# Designing a minibinder against a bacterial STAS/SEC14 domain-containing protein

Target, a STAS/SEC14 domain-containing protein: MVSLEVGKLLLTLRFLPPYADGDERDYLAALAGIGERTDPFMLLTLFGGGGRLSADGERAQALWFKATRKTLSERCLAIAIVRPDASRKMQETFQKLWPMPTKVFQDESEARDFLSSHAPAG

Starting binder: NNGPKTAQEILDEYIDKILDLKIEYGDKVIKAQKEGKGTKALFEEAMKAFREAEADYKKAMNEWEKAQ

Predicted starting complex, target first:
């Protein structure tokens, strides 16, 4: 299951069980929507760890990162990534990918606290 | 560029290399799948290429740090 929940400030991307054949298409569409945002936002991503991309999907994701990683900070204030298999190496990789504050967590509550600390004051 | 690379340039080159490798090996895997071939060797080649790119980055960043 893939969903993109759009709030005023917070976008929540979910890629969670149960997994389905349309998930890759929906995930890539969600990435496109995030990259096209015109208003300020923060991004929370929730991964179950079992969703897999095909070779086509991995290629499309890499192209999206290459196109957006330097400019996404114009609107994106912070990114929190929640995965059950979060690791120091994964944290280092994602931290390098984007210039805005980006962290990886095992715990959603900690991820939401991190994002709250980067929300505009007032 | 005629000057030494900045730390940011070293990081950007590494990330761009990683993304280019993902695209390159994605293309190779797609081709192998269309030809009915296995992909295990391509995965192993990709992992080696990722490790080499990371090693190159660490070396370049260490040399940058020493030059400061």
């Amino acid at each position: 299951m893939v969903s993109l929940e759009v709030g005023k400030l917070l976008l929540t991307l979910r890629f969670l069980p149960p997994y389905a054949d349309g998930d890759e298409r929906d995930y890539l569409a969600a990435l496109a929507g995030i990259g096209e945002r015109t208003d300020p936002f923060m991004l929370l991503t929730l991964f179950g760890g079992g969703g897999r991309l095909s070779a086509d999907g991995e290629r499309a994701q890499a192209l999206w990162f290459k196109a957006t990683r330097k400019t996404l900070s114009e609107r994106c204030l912070a990114i929190a990534i929640v995965r059950p298999d979060a690791s120091r190496k994964m944290q280092e990789t994602f931290q390098k990918l984007w210039p805005m504050p980006t962290k990886v967590f095992q715990d959603e509550s900690e991820a939401r606290d991190f994002l709250s600390s980067h929300a505009p004051a007032g | 560029n005629n000057g030494p690379k900045t730390a940011q340039e070293i990081l950007d080159e590494y990330i761009d290399k990683i993304l280019d490798l993902k695209i390159e090996y994605g293309d190779k895997v797609i081709k192998a799948q269309k030809e009915g071939k296995g992909t295990k060797a391509l995965f192993e080649e990709a992992m080696k290429a990722f490790r080499e790119a990371e090693a190159d980055y660490k070396k370049a960043m260490n040399e940058w740090e020493k030059a400061q």

Every structure and binding outcome described here was predicted by computation, and none was measured.

## 1. Binder position 16

The first variant swapped D to V at position 16, and predicted binding was reduced. The binder's D16 had formed a salt bridge with target R69, which uncharged valine cannot do. The variant had no reliable placement on the target, possibly for lack of that charge pair.

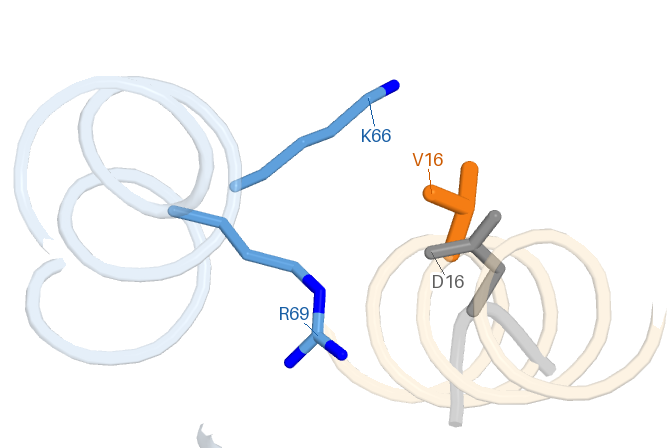
D to V at position 16 near target K66 and R69, with the old side chain gray, the new one orange and target residues blue. Dashes in these pictures mark polar contacts in a single prediction; the text counts only contacts that most of the models share.

## 2. Binder positions 12 and 27

With D to Y at position 12 and D to Q at position 27, predicted affinity fell. Binder D12 had paired with target R69 and rested against K70, while binder D27 had paired with target R59. Both swaps removed a negative charge facing an arginine, so either could explain why no clear binding mode emerged.

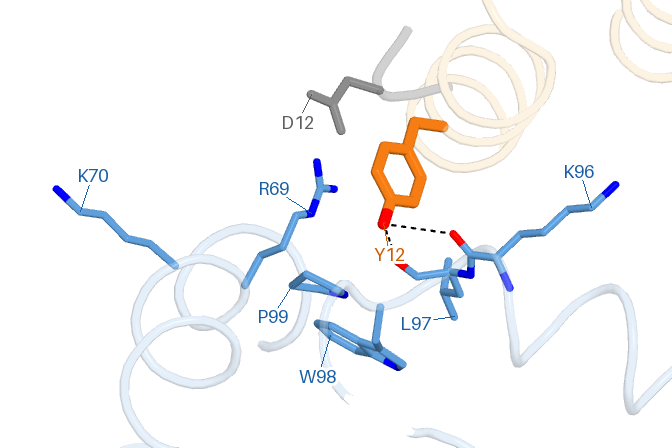
D to Y at position 12, with target residues including R69, K70 and K96.

## 3. Binder positions 19 and 33

Swapping L to W at position 19 and Q to L at position 33 reduced predicted binding. Binder L19 had nestled against target A62, F65 and K66, whereas binder Q33 only grazed target A55. Tryptophan may have been too bulky, but the modelled complex was uncertain and neither swap was tried alone.

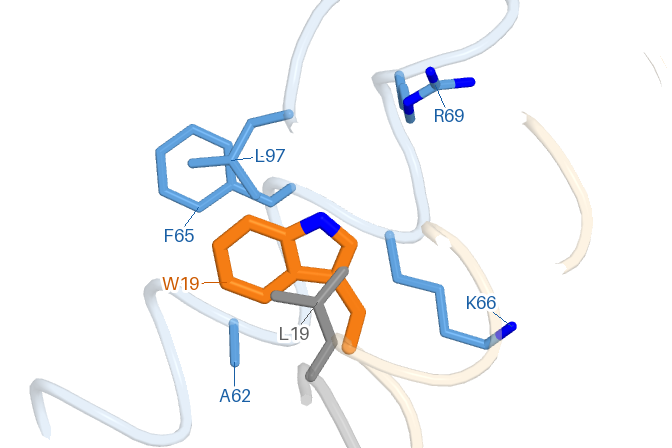
L to W at position 19, with target residues including A62, F65 and K66.

## 4. Binder positions 10 and 15

This variant combined I to L at position 10 with I to V at position 15. Predicted binding improved, and it became the working design. Position 10 made no lasting contact with either side chain, and the smaller V15 lay against target R69 and K96 just as isoleucine had. The contacts did not explain the gain.

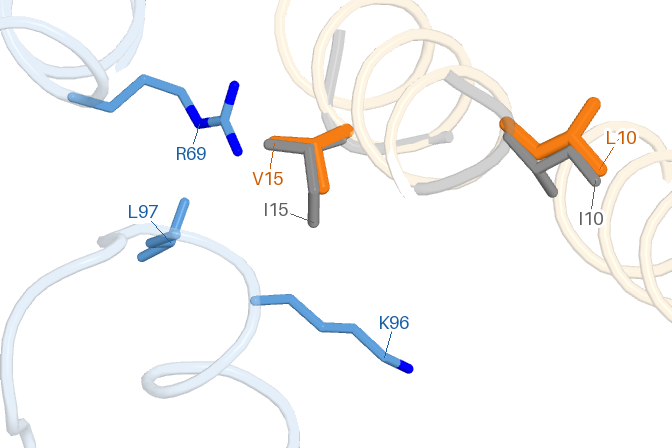
I to V at position 15 and I to L at position 10, with target R69, K96 and L97.

## 5. Binder position 23

A single swap, I to L at position 23, made predicted affinity fall sharply. Binder I23 had fitted against target R59, A62 and L63, but the leucine variant could not be placed with confidence. The two side chains are equal in size and branch at different carbons, suggesting that this spot was sensitive to shape.

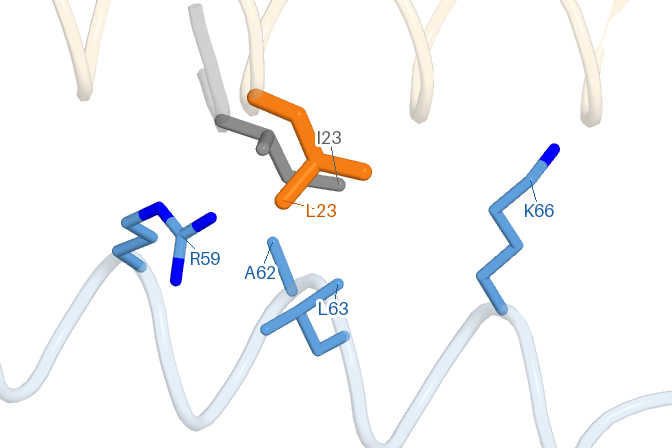
I to L at position 23, beside target R59, A62, L63 and K66.

## 6. Binder positions 15 and 22

V to Y at position 15 came with K to E at position 22, and predicted binding was greatly reduced. Binder V15 had touched target R69 and K96, and binder K22 had touched target A62. No dependable arrangement remained. Crowding by the tyrosine ring was a plausible cause, though the charge reversal could also have contributed.

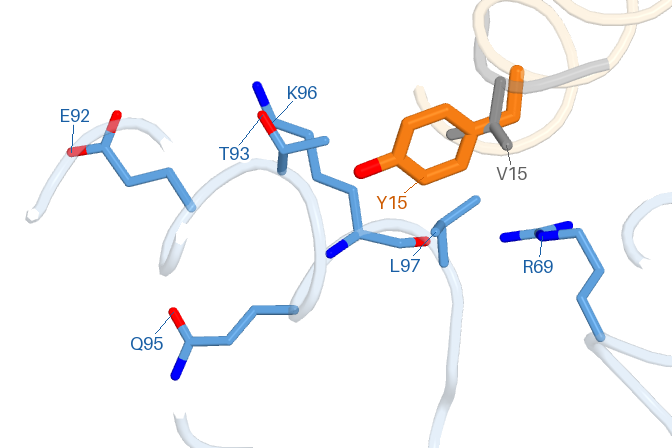
V to Y at position 15, overlaid on the earlier design's pose, with target residues including R69, K96 and L97.

## 7. Binder positions 23 and 30

When I to L at position 23 was paired with I to H at position 30, predicted affinity fell steeply. Binder I23 had met target R59, A62 and L63, and binder I30 had covered target A55 and D56; the variant's own contacts were uncertain. The leucine swap had been very costly alone, so little could be learned about histidine.

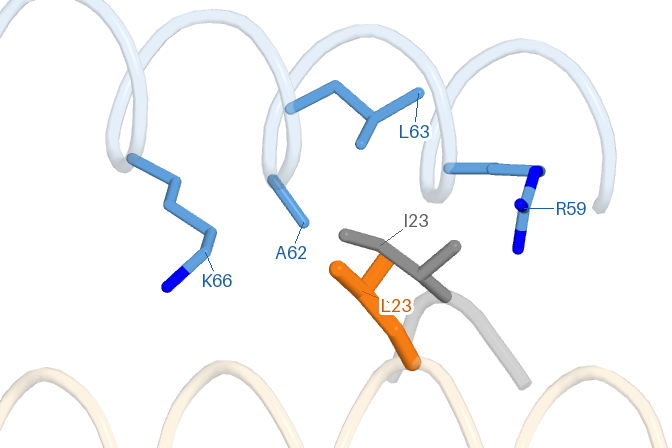
I to L at position 23, shown with target R59, A62, L63 and K66.

## 8. Binder positions 8 and 22

The swaps Q to K at position 8 and K to L at position 22 reduced predicted binding. Position 8 had no consistent contact before or after. Binder L22 only brushed target A62, where the longer lysine had rested, and binder V15 lost contact with target K96. Looser packing may have accounted for the decline.

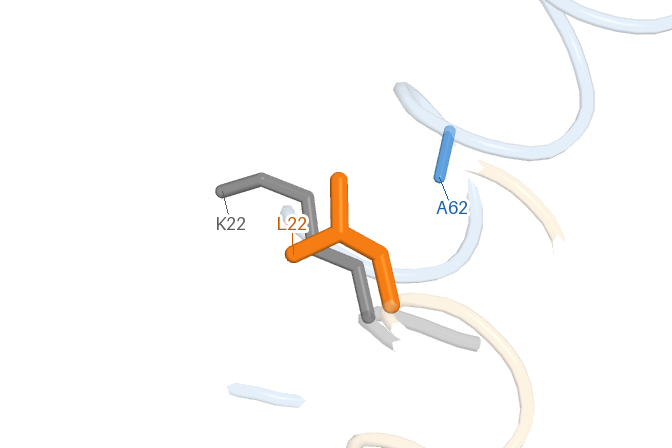
K to L at position 22, beside target A62.

## 9. Binder positions 12 and 27

After D to L at position 12 and D to R at position 27, predicted binding was much reduced. The swaps removed the acids that had paired with target R69 and R59, and no convincing complex was found. The new arginine may also have been repelled by target R59.

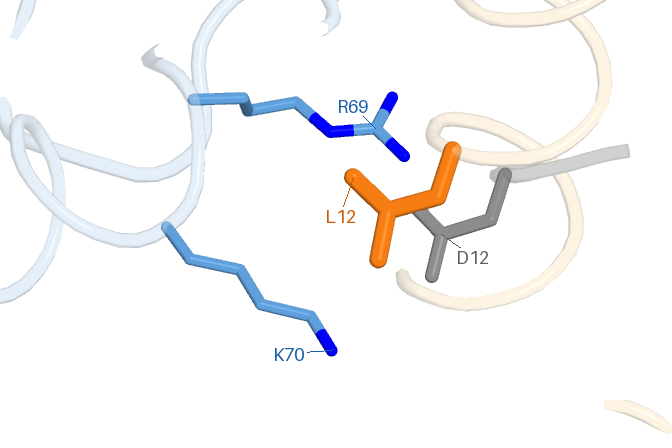
D to L at position 12, near target R69 and K70.

## 10. Binder positions 11 and 33

This variant carried L to I at position 11 and Q to M at position 33. Predicted affinity rose, and both swaps entered the working design. Binder I11 kept leucine's contact with target K96, while binder M33 gave up glutamine's faint touch on target A55. Neither observation accounted for the rise or showed which swap mattered.

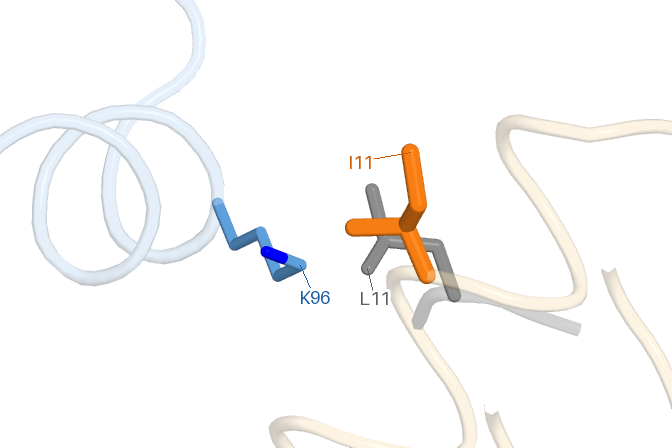
L to I at position 11, beside target K96.

## 11. Binder positions 12 and 19

Combining D to V at position 12 with L to A at position 19 strongly reduced predicted binding. Binder V12 only skimmed target R69 and L97, without aspartate's salt bridge or its contact with target K70. The short A19 still reached target A62 and K66 but not F65.

Nearby, binder V15 traded target R69 and K96 for F65 and L97, binder I11 gained target L97, and binder Y14 lost target K96. The new nonpolar contacts apparently did not make up for the losses.

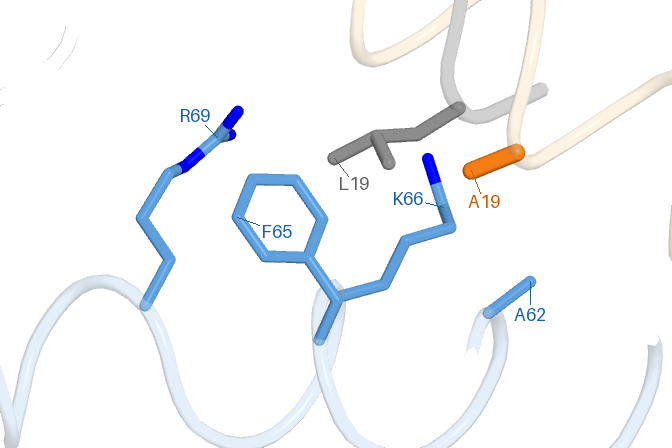
L to A at position 19, with target A62, F65, K66 and R69.

## 12. Binder positions 14 and 15

Y to F at position 14 and V to I at position 15 left predicted binding essentially unchanged, and neither was kept. Binder F14 still leaned on target K96, and binder I15 on target R69 and K96. Unless opposing effects cancelled, the tyrosine hydroxyl and one extra carbon at position 15 mattered little.

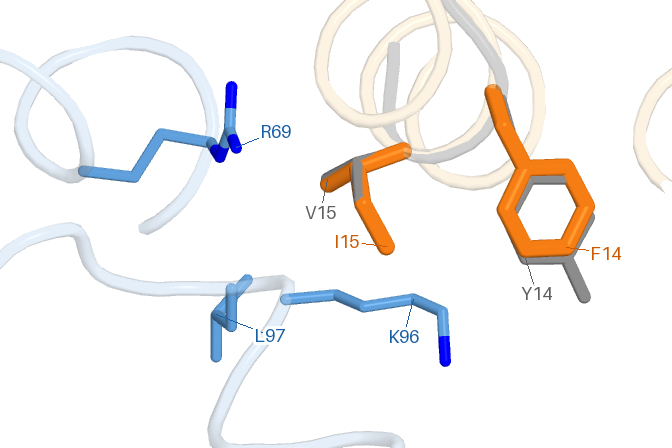
V to I at position 15 and Y to F at position 14, with target R69, K96 and L97.

## 13. Binder positions 12 and 22

With D to V at position 12 and K to L at position 22, predicted affinity fell a long way. Valine could not replace binder D12's salt bridge to target R69, and leucine had earlier made poorer contact than lysine with target A62. Both may have contributed, but the variant's placement was too uncertain to tell.

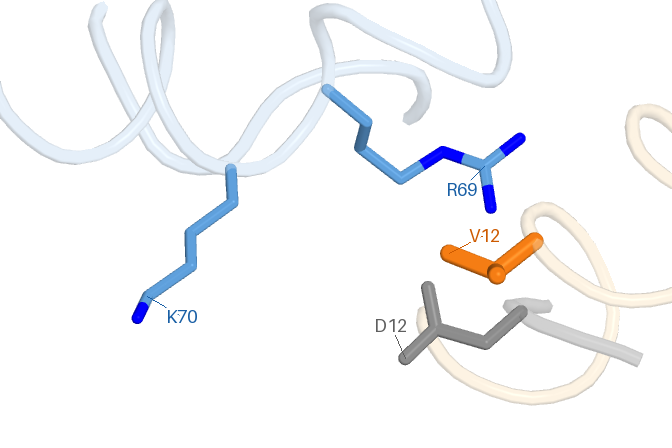
D to V at position 12, near target R69 and K70.

## 14. Binder positions 19 and 27

L to M at position 19 together with D to W at position 27 greatly reduced predicted binding. Binder M19 retained the contacts with target A62, F65 and K66, but binder W27 hardly reached target R59, the aspartate's salt-bridge partner. The binder shifted, separating its D12 from target K70 and breaking its D16 bridge to target R69. The contacts pointed toward position 27, although methionine could not be cleared.

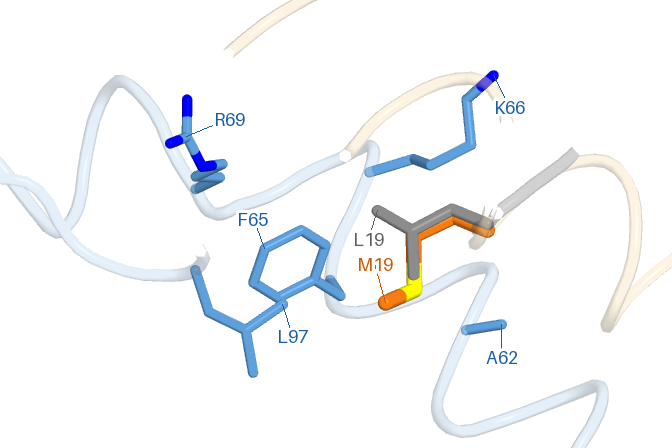
L to M at position 19, with target residues including A62, F65 and K66.

## 15. Binder position 26

On swapping G to L at position 26, predicted affinity rose sharply, and the variant became the working design. Glycine, lacking a side chain, had made no stable contact. Leucine reached target A55, E58 and R59, and binder V15 gained a contact with target L97. The leucine probably filled empty space against the alanine and the carbon stems of the two charged residues, and it may also have steadied the helix.

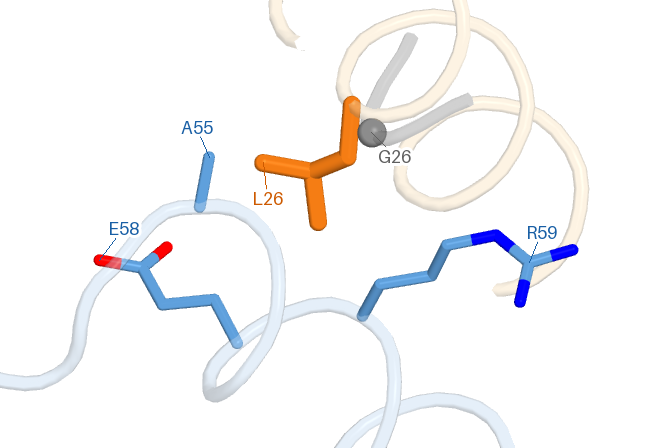
G to L at position 26, with target A55, E58 and R59.

## 16. Binder positions 12 and 15

The variant with D to Q at position 12 and V to N at position 15 showed a large fall in predicted affinity. Binder Q12 only grazed target R69, with no salt bridge. Binder N15 hydrogen-bonded to the backbone of target K96 and L97 and still touched L97, but lost valine's packing against R69 and K96.

Binder Y14 and Y57 also left target K96, and binder D16 lost a salt bridge to target K70. The new hydrogen bonds seemingly could not offset these losses.

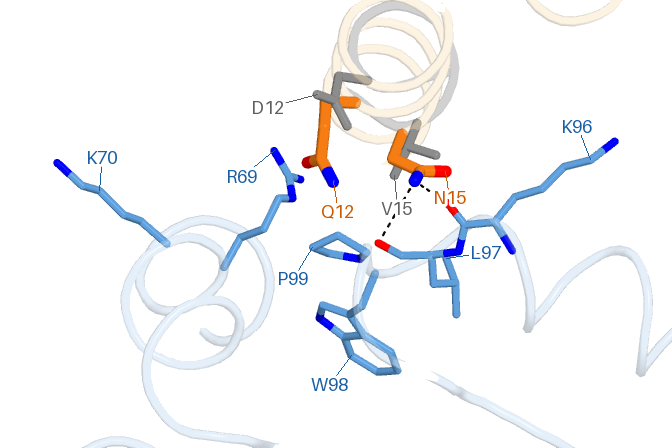
V to N at position 15 and D to Q at position 12, with target residues including R69, K70, K96 and L97.

## The final design

The best design was variant 15, with predicted binding greatly improved over the start. It carried I to L at position 10, L to I at position 11, I to V at position 15, G to L at position 26 and Q to M at position 33.

Final binder: NNGPKTAQELIDEYVDKILDLKIEYLDKVIKAMKEGKGTKALFEEAMKAFREAEADYKKAMNEWEKAQ

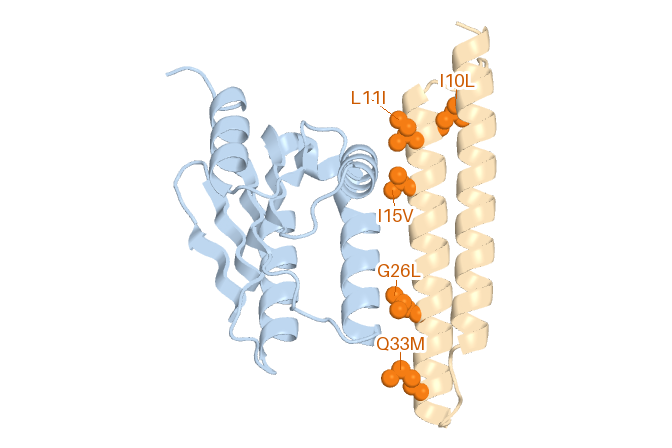
The whole final complex, with the target pale blue, the binder pale orange and side chains that differ from the start as orange spheres.

## What the predictions favored

The predictions favored a binder helix that offered both acids and nonpolar side chains to a helical target surface rich in arginine and lysine. Binder D12 and D16 paired with target R69, D16 also with target K70, D20 with target K66, and D27 with target R59. Every variant that removed an acid at position 12, 16 or 27 had reduced predicted binding, though only position 16 was changed alone and position 20 was never varied.

Among the binder's nonpolar positions, the favored choices were valine or isoleucine at 15, leucine at 19, isoleucine at 23 and leucine at 26, the one swap shown to give a large predicted gain by itself. Binder I30 covered target A55 and D56 at one end, while binder I11, an aromatic ring at 14 and Y57 from the second helix gathered around target K96 at the other.

The clearest things to avoid were loss of the acids and leucine at position 23. On the weaker evidence of paired swaps, the predictions also disfavored tyrosine or asparagine at 15, tryptophan or alanine at 19, and leucine or glutamate in place of binder K22.